# Editing an antibody Fv against an Lrp/AsnC family transcriptional regulator

The target is an Lrp/AsnC family transcriptional regulator from a Chloroflexota bacterium.

Target sequence: MCWLEGVGRGRKVHMRAYVLVGTQGDARQVVQKIRALKGVKEADAVWGPSDVIALVEVDSWQELSDLVAGHMRAIAGVTSTDTRIVL

Starting Fv, numbered sequentially along each chain: VH: QVQLLESGAELARPGASVKLSCKASGYVSEYGETQWVRQRPGQGLEWIGAIDMSTGKTRYSQKFKGKATLTADTSSSTASMQLSSLASEDSAVYYCARTSIRNEYWGQGTSVTVSS VL: DIQMTQSPSSLSASLGGKVTITCKANQDVDRFLAWYQHKPGKGPRLLIYYASSLGSGISSRFSGSGSGRDYSFSISNLEPEDAATYYCLQFLYLPPTFGGGTKLEIK

All structures and binding outcomes here are computed predictions, not experimental measurements.

## VH threonine 99 to serine, isoleucine 101 to leucine and asparagine 103 to glycine

In CDR-H3, VH Ile101 rests against target Lys38, Gly39, Val58, Glu63 and Leu67, while VH Thr99 and Asn103 only graze the surface. The variant is predicted to diminish binding relative to the starting Fv, which remains the current lead. Leucine reaches target Asp66 but leaves Gly39 and Val58. A poorer fit, or a loop loosened by glycine, may be responsible.

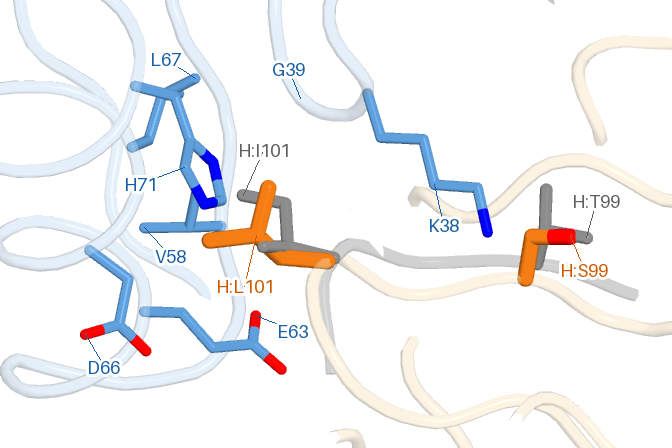
VH isoleucine 101 to leucine and threonine 99 to serine near target Lys38 and Glu63, with old side chains gray, new ones orange and target residues blue. Here and below, any dashes link polar atoms that lie close in one sampled model; a bond that most other predictions lack is treated as absent in the text.

## VH tyrosine 27 to proline and isoleucine 101 to leucine; VL phenylalanine 32 to glutamate

The leucine edit now accompanies changes at VH Tyr27, which contacts target Lys12, and VL Phe32 in CDR-L1, which covers target Lys33, Ala36 and Leu37. The result is a large predicted loss, with no reliable binding arrangement. Placing a charged glutamate against that largely nonpolar patch is plausibly costly.

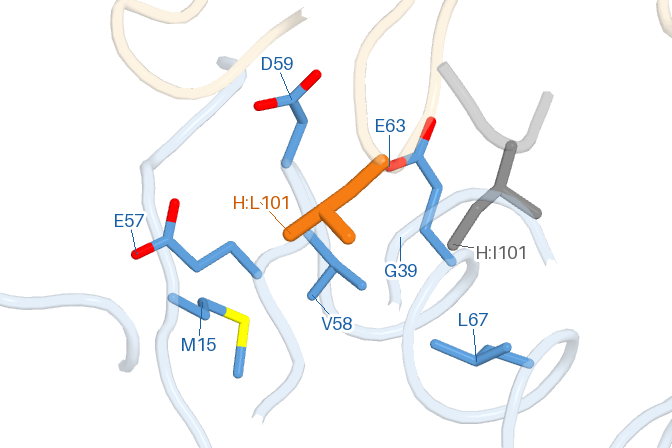
VH isoleucine 101 to leucine, overlaid on the earlier pose near target Val58, Glu63 and Leu67.

## VH arginine 102 to tyrosine and asparagine 103 to glutamine; VL phenylalanine 32 to valine

VH Arg102 forms a salt bridge with target Asp66 and a backbone hydrogen bond to Glu63. VH Asn103 is peripheral, and VL Phe32 covers the patch around target Ala36. This variant is expected to be a far weaker binder and cannot be placed with confidence. Losing the charge, the aromatic cover or both could explain this.

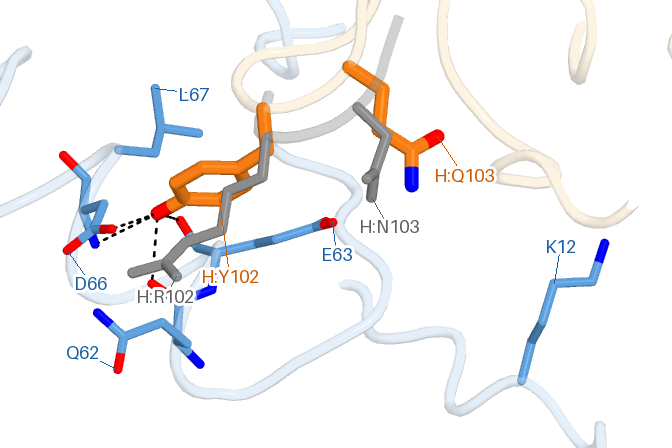
VH arginine 102 to tyrosine and asparagine 103 to glutamine, with target Glu63 and Asp66.

## VH glutamate 30 to lysine and arginine 102 to serine; VL tyrosine 93 to leucine

VH Arg102 engages target Gln62, Glu63 and Asp66, whereas VH Glu30 has no stable partner and VL Tyr93 brushes target Gln32. Together the edits are expected to reduce affinity. Serine hydrogen-bonds to target Glu63, but the salt bridge disappears, as do hydrogen bonds from VH Ser29 and Ser100. This wider loosening may account for the decline.

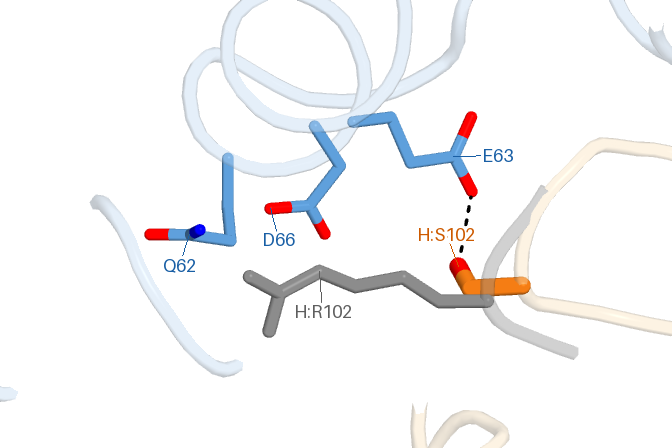
VH arginine 102 to serine beside target Gln62, Glu63 and Asp66.

## VH glutamate 33 to glutamine, arginine 102 to serine and asparagine 103 to tyrosine

Of these positions, only VH Arg102 is firmly engaged, at target Glu63 and Asp66. The combination is predicted to be damaging. VH Ser102 bonds to target Asp59 and Glu63, but VH Tyr27 leaves target Lys12, and VH Ser29 and Ser100 again lose their hydrogen bonds, which probably outweighs the new contact.

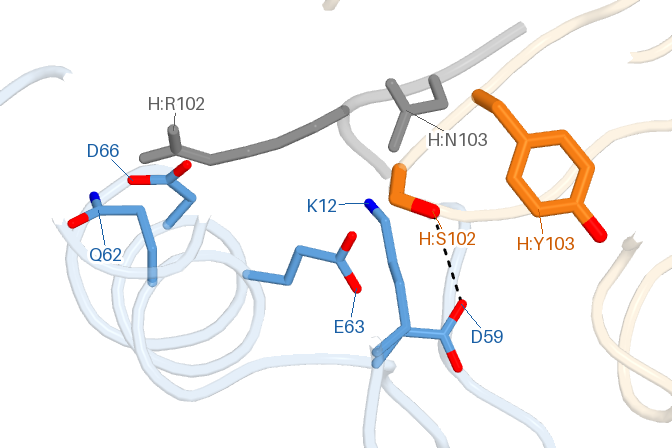
VH arginine 102 to serine and asparagine 103 to tyrosine, near target Asp59 and Glu63.

## VH serine 29 to asparagine, tyrosine 31 to phenylalanine and serine 100 to arginine

VH Ser29 and Ser100 hydrogen-bond to target Asp59 and Glu63, respectively. VH Tyr31 lies against target His14 and Glu57 and makes a backbone hydrogen bond to Lys41. A weaker binder is expected. Although arginine forms salt bridges with target Asp59 and Glu63, the Lys41 bond is lost. The new charge pairs may not repay the cost of shedding water.

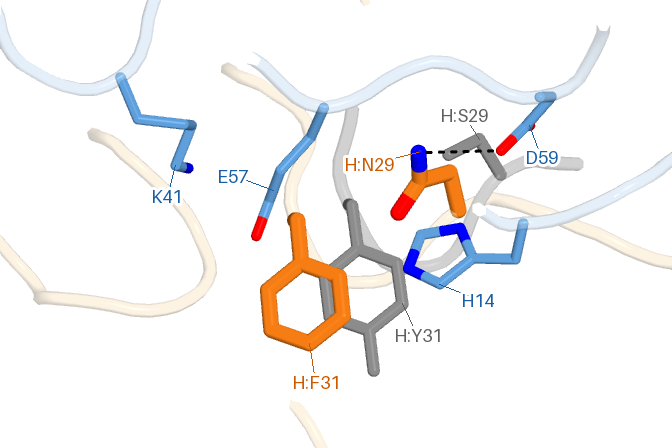
VH tyrosine 31 to phenylalanine and serine 29 to asparagine, with target His14, Glu57 and Asp59.

## VH glycine 32 to alanine; VL phenylalanine 32 to valine and tyrosine 50 to asparagine

VL Phe32 and Tyr50 both meet target Leu37, and the CDR-L2 tyrosine also reaches target His71. VH Gly32 makes no lasting contact. The edits are predicted to diminish binding sharply, and no dependable pose emerges. Shrinking both aromatics probably removes too much packing surface.

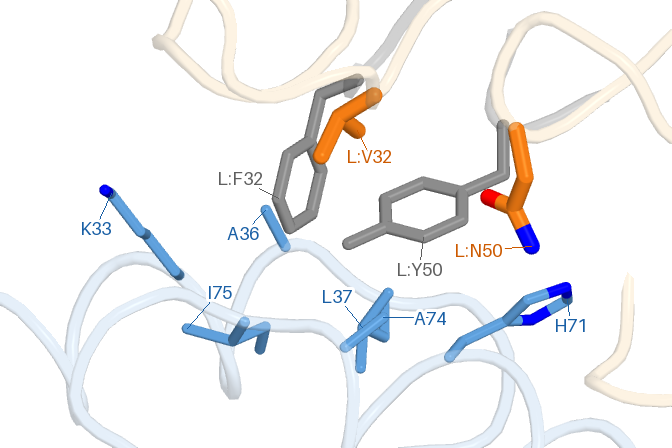
VL phenylalanine 32 to valine and tyrosine 50 to asparagine, overlaid on the earlier pose near target Leu37 and His71.

## VH serine 29 to arginine and glutamate 104 to serine; VL phenylalanine 32 to methionine

VH Ser29 bonds to target Asp59, VH Glu104 pairs with target Lys38, and VL Phe32 sits over target Ala36. A large predicted loss follows, leaving the pose uncertain. Serine cannot keep the salt bridge, and flexible methionine may be a poor substitute for a flat ring.

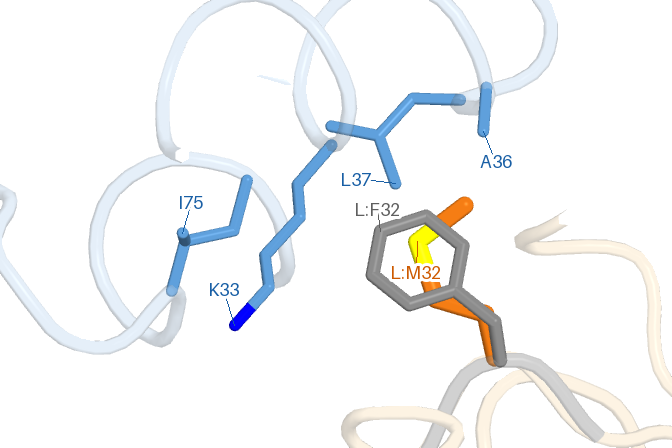
VL phenylalanine 32 to methionine, overlaid on the earlier pose near target Lys33, Ala36 and Leu37.

## VH tyrosine 31 to asparagine, isoleucine 101 to valine and tyrosine 105 to asparagine

VH Tyr31 in CDR-H1 contacts target His14, Lys41 and Glu57, VH Ile101 lies between target Lys38 and Leu67, and VH Tyr105 skims target Lys12. The variant is predicted to boost binding and becomes the current lead. VH Asn31 keeps the Lys41 backbone bond and Glu57 contact, while valine touches only target Glu63 and Leu67. These reduced contacts do not explain the gain.

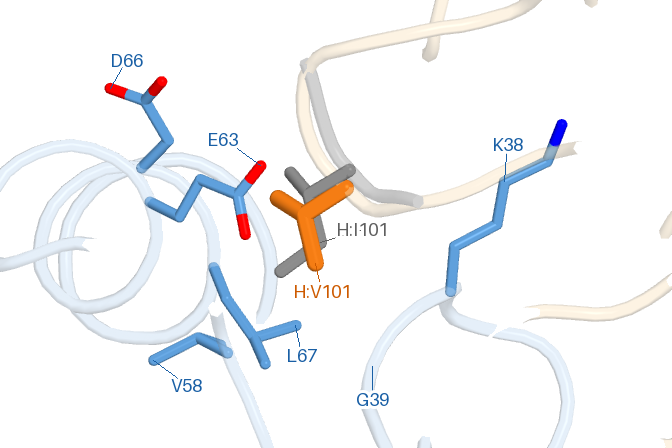
VH isoleucine 101 to valine among target Lys38, Val58, Glu63 and Leu67.

## VH arginine 102 to serine; VL tyrosine 50 to arginine and leucine 92 to valine

In the current lead, VH Arg102 pairs with target Asp66, VL Tyr50 bonds to the backbone of target His71, and VL Leu92 in CDR-L3 touches target Lys33. The edits are expected to reduce affinity greatly. With no trustworthy pose, the cause is unresolved.

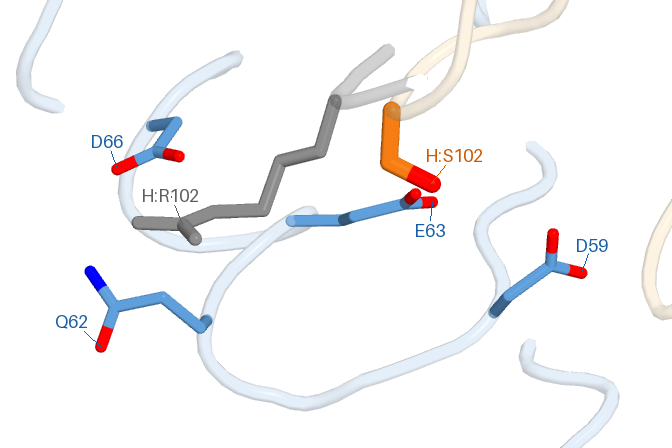
VH arginine 102 to serine, overlaid on the earlier pose near target Glu63 and Asp66.

## VH asparagine 103 to tyrosine; VL tyrosine 50 to arginine and leucine 92 to valine

The same VL edits, facing target His71 and Lys33, now accompany one at VH Asn103, which grazes target Glu63. This set is also predicted to be severely damaging, and its placement is unreliable. The shared VL pair may suit this background poorly.

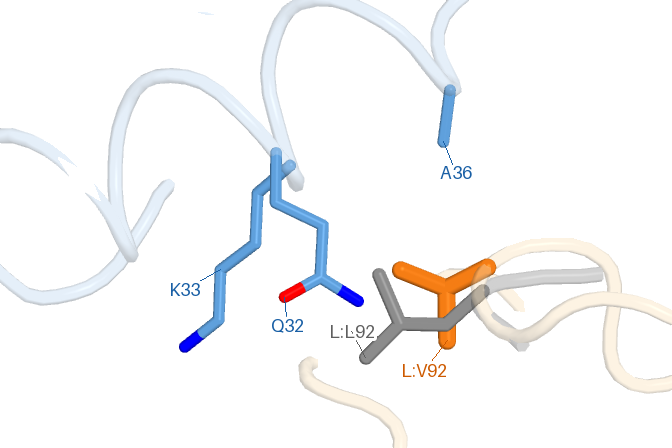
VL leucine 92 to valine, overlaid on the earlier pose near target Gln32 and Lys33.

## VH tyrosine 27 to lysine and aspartate 52 to leucine; VL serine 53 to aspartate

VH Tyr27 contacts target Lys12 and His14, VH Asp52 in CDR-H2 forms a salt bridge with target Lys41, and VL Ser53 brushes target His71. The outcome is a predicted loss. The Fv adopts a different pose, with VH Lys27 against target Arg9 and the other two positions disengaged. Removing the salt bridge may permit this shift.

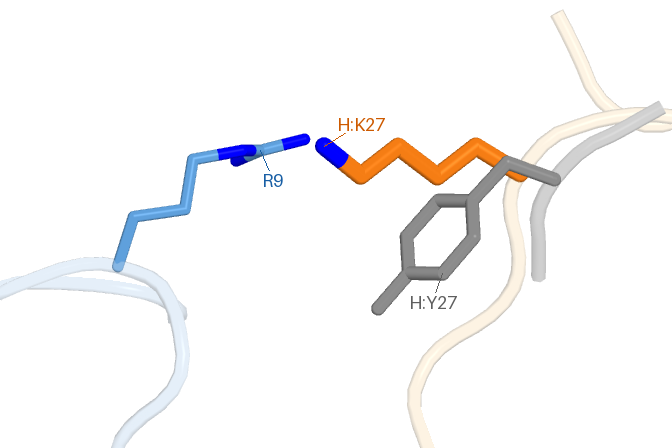
VH tyrosine 27 to lysine beside target Arg9, with the old binder overlaid on the new pose.

## VH serine 54 to isoleucine; VL aspartate 30 to threonine and tyrosine 49 to aspartate

VH Ser54 lightly touches target Lys41, and VL Asp30 pairs with target Lys33. Framework residue VL Tyr49 lies against target His71 and Lys38, bonding to the latter's backbone. A much weaker binder is expected, with no credible pose. Giving up both a salt bridge and aromatic packing is a likely cause.

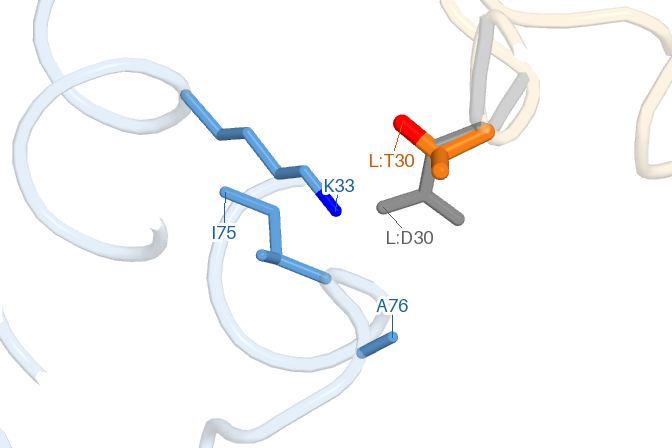
VL aspartate 30 to threonine, overlaid on the earlier pose near target Lys33 and Ala76.

## VH arginine 102 to serine; VL valine 29 to isoleucine and leucine 92 to valine

VH Arg102 holds target Glu63 and Asp66, VL Leu92 meets target Lys33, and VL Val29 has no regular target partner. The variant is expected to enhance affinity and becomes the current lead. Serine hydrogen-bonds to target Glu63, and valine retains the Lys33 contact. VL Asp30 gains a hydrogen bond to the backbone of target Ala76, and VL Ser53 gains one to target His71. VL Ile29 may reposition CDR-L1, although its effect is not isolated.

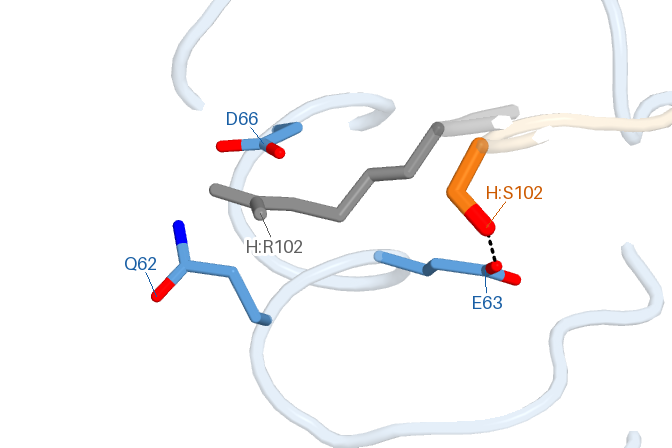
VH arginine 102 to serine, facing target Gln62, Glu63 and Asp66.

## VH asparagine 103 to tyrosine; VL tyrosine 50 to arginine and proline 96 to glutamate

VL Tyr50 now contacts target Leu37, His71 and Ala74, while VH Asn103 and VL Pro96 lack stable contacts. The edits are predicted to be advantageous, and all join the current lead. Arginine keeps only target His71, and the other two new residues remain unengaged. VH Asn31 gains a hydrogen bond to target His14 as VL Ser53 loses its own. The contacts do not clearly explain the gain, but the contrast with earlier VL Arg50 variants suggests that the surrounding sequence matters.

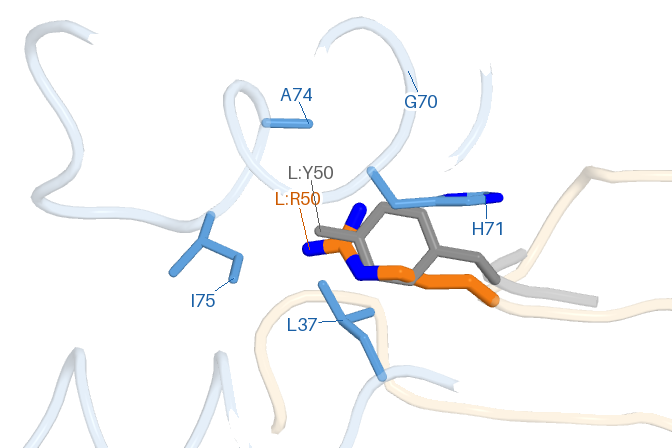
VL tyrosine 50 to arginine near target Leu37, His71 and Ala74.

## VH serine 100 to proline and valine 101 to threonine; VL valine 92 to tyrosine

VH Ser100 skims target Lys38, VH Val101 rests on target Glu63, and VL Val92 on target Lys33. The predicted loss is large, and no pose is well supported. Proline may distort CDR-H3, threonine adds polarity at a packing position, and tyrosine may be too bulky.

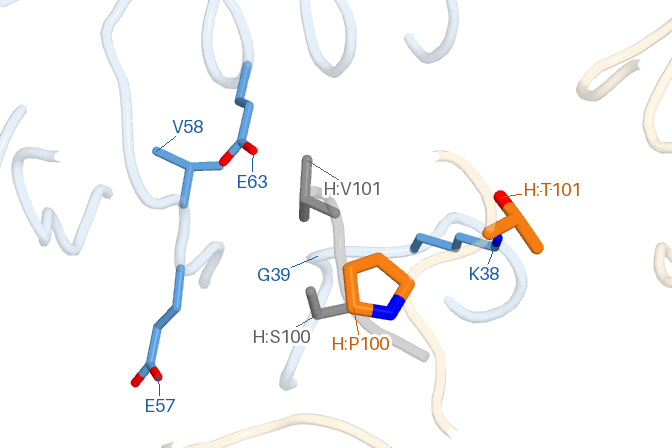
VH valine 101 to threonine and serine 100 to proline, overlaid on the earlier pose near target Lys38 and Glu63.

## VH serine 102 to tyrosine; VL phenylalanine 32 to tryptophan and serine 53 to tyrosine

VH Ser102 makes a backbone hydrogen bond to target Glu63, VL Phe32 covers target Lys33, Ala36, Leu37 and Ile75, and VL Ser53 grazes target His71. The variant is predicted to diminish binding greatly and has no reliable placement. Every side chain grows, so crowding is plausible.

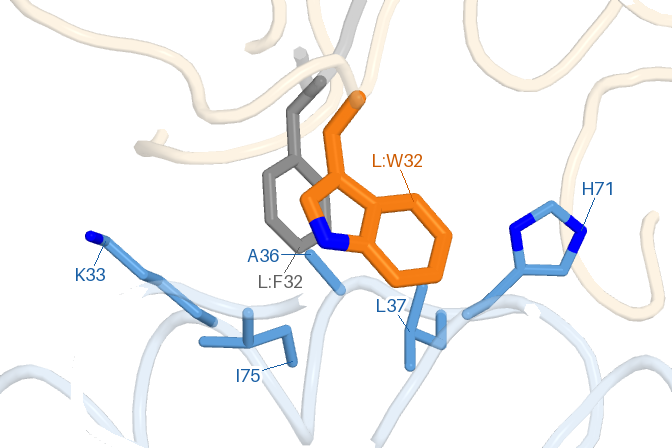
VL phenylalanine 32 to tryptophan, overlaid on the earlier pose near target Ala36, Leu37 and Ile75.

## The final design and what the predictions favor

The best design carries VH Asn31, Val101, Ser102, Tyr103 and Asn105 with VL Ile29, Arg50, Val92 and Glu96. It is expected to be a far stronger binder than the starting Fv, and its interface is confidently modelled.

Final sequence: VH: QVQLLESGAELARPGASVKLSCKASGYVSENGETQWVRQRPGQGLEWIGAIDMSTGKTRYSQKFKGKATLTADTSSSTASMQLSSLASEDSAVYYCARTSVSYENWGQGTSVTVSS VL: DIQMTQSPSSLSASLGGKVTITCKANQDIDRFLAWYQHKPGKGPRLLIYRASSLGSGISSRFSGSGSGRDYSFSISNLEPEDAATYYCLQFVYLPETFGGGTKLEIK

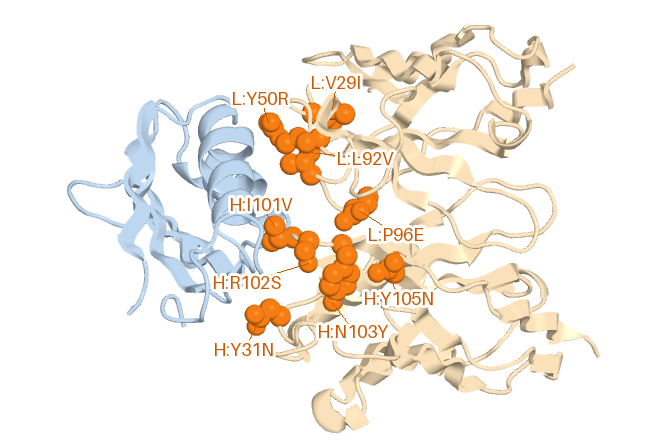
The final complex, with the target pale blue, the binder pale orange and side chains that differ from the start as orange spheres.

The predictions favor an aromatic core, with VL Phe32 on the target patch around Ala36 and Leu37, and VL Tyr49 against target Lys38 and His71. Acidic side chains meet the target's lysines: VL Asp30 at Lys33, VH Glu104 at Lys38 and VH Asp52 at Lys41. Compact residues suffice elsewhere, with valine for packing at VH 101 and VL 92, and asparagine at VH 31 and serine at VH 102 for hydrogen bonds.

The predictions disfavor removing those acids or aromatics, especially VL Phe32, where every replacement accompanies a large predicted loss. Extra salt bridges to target Asp59 and Glu63 bring no evident benefit. Because the edits come in groups, these preferences are inferences, and VH Ser102, VL Arg50 and VL Val92 are favored only in certain combinations.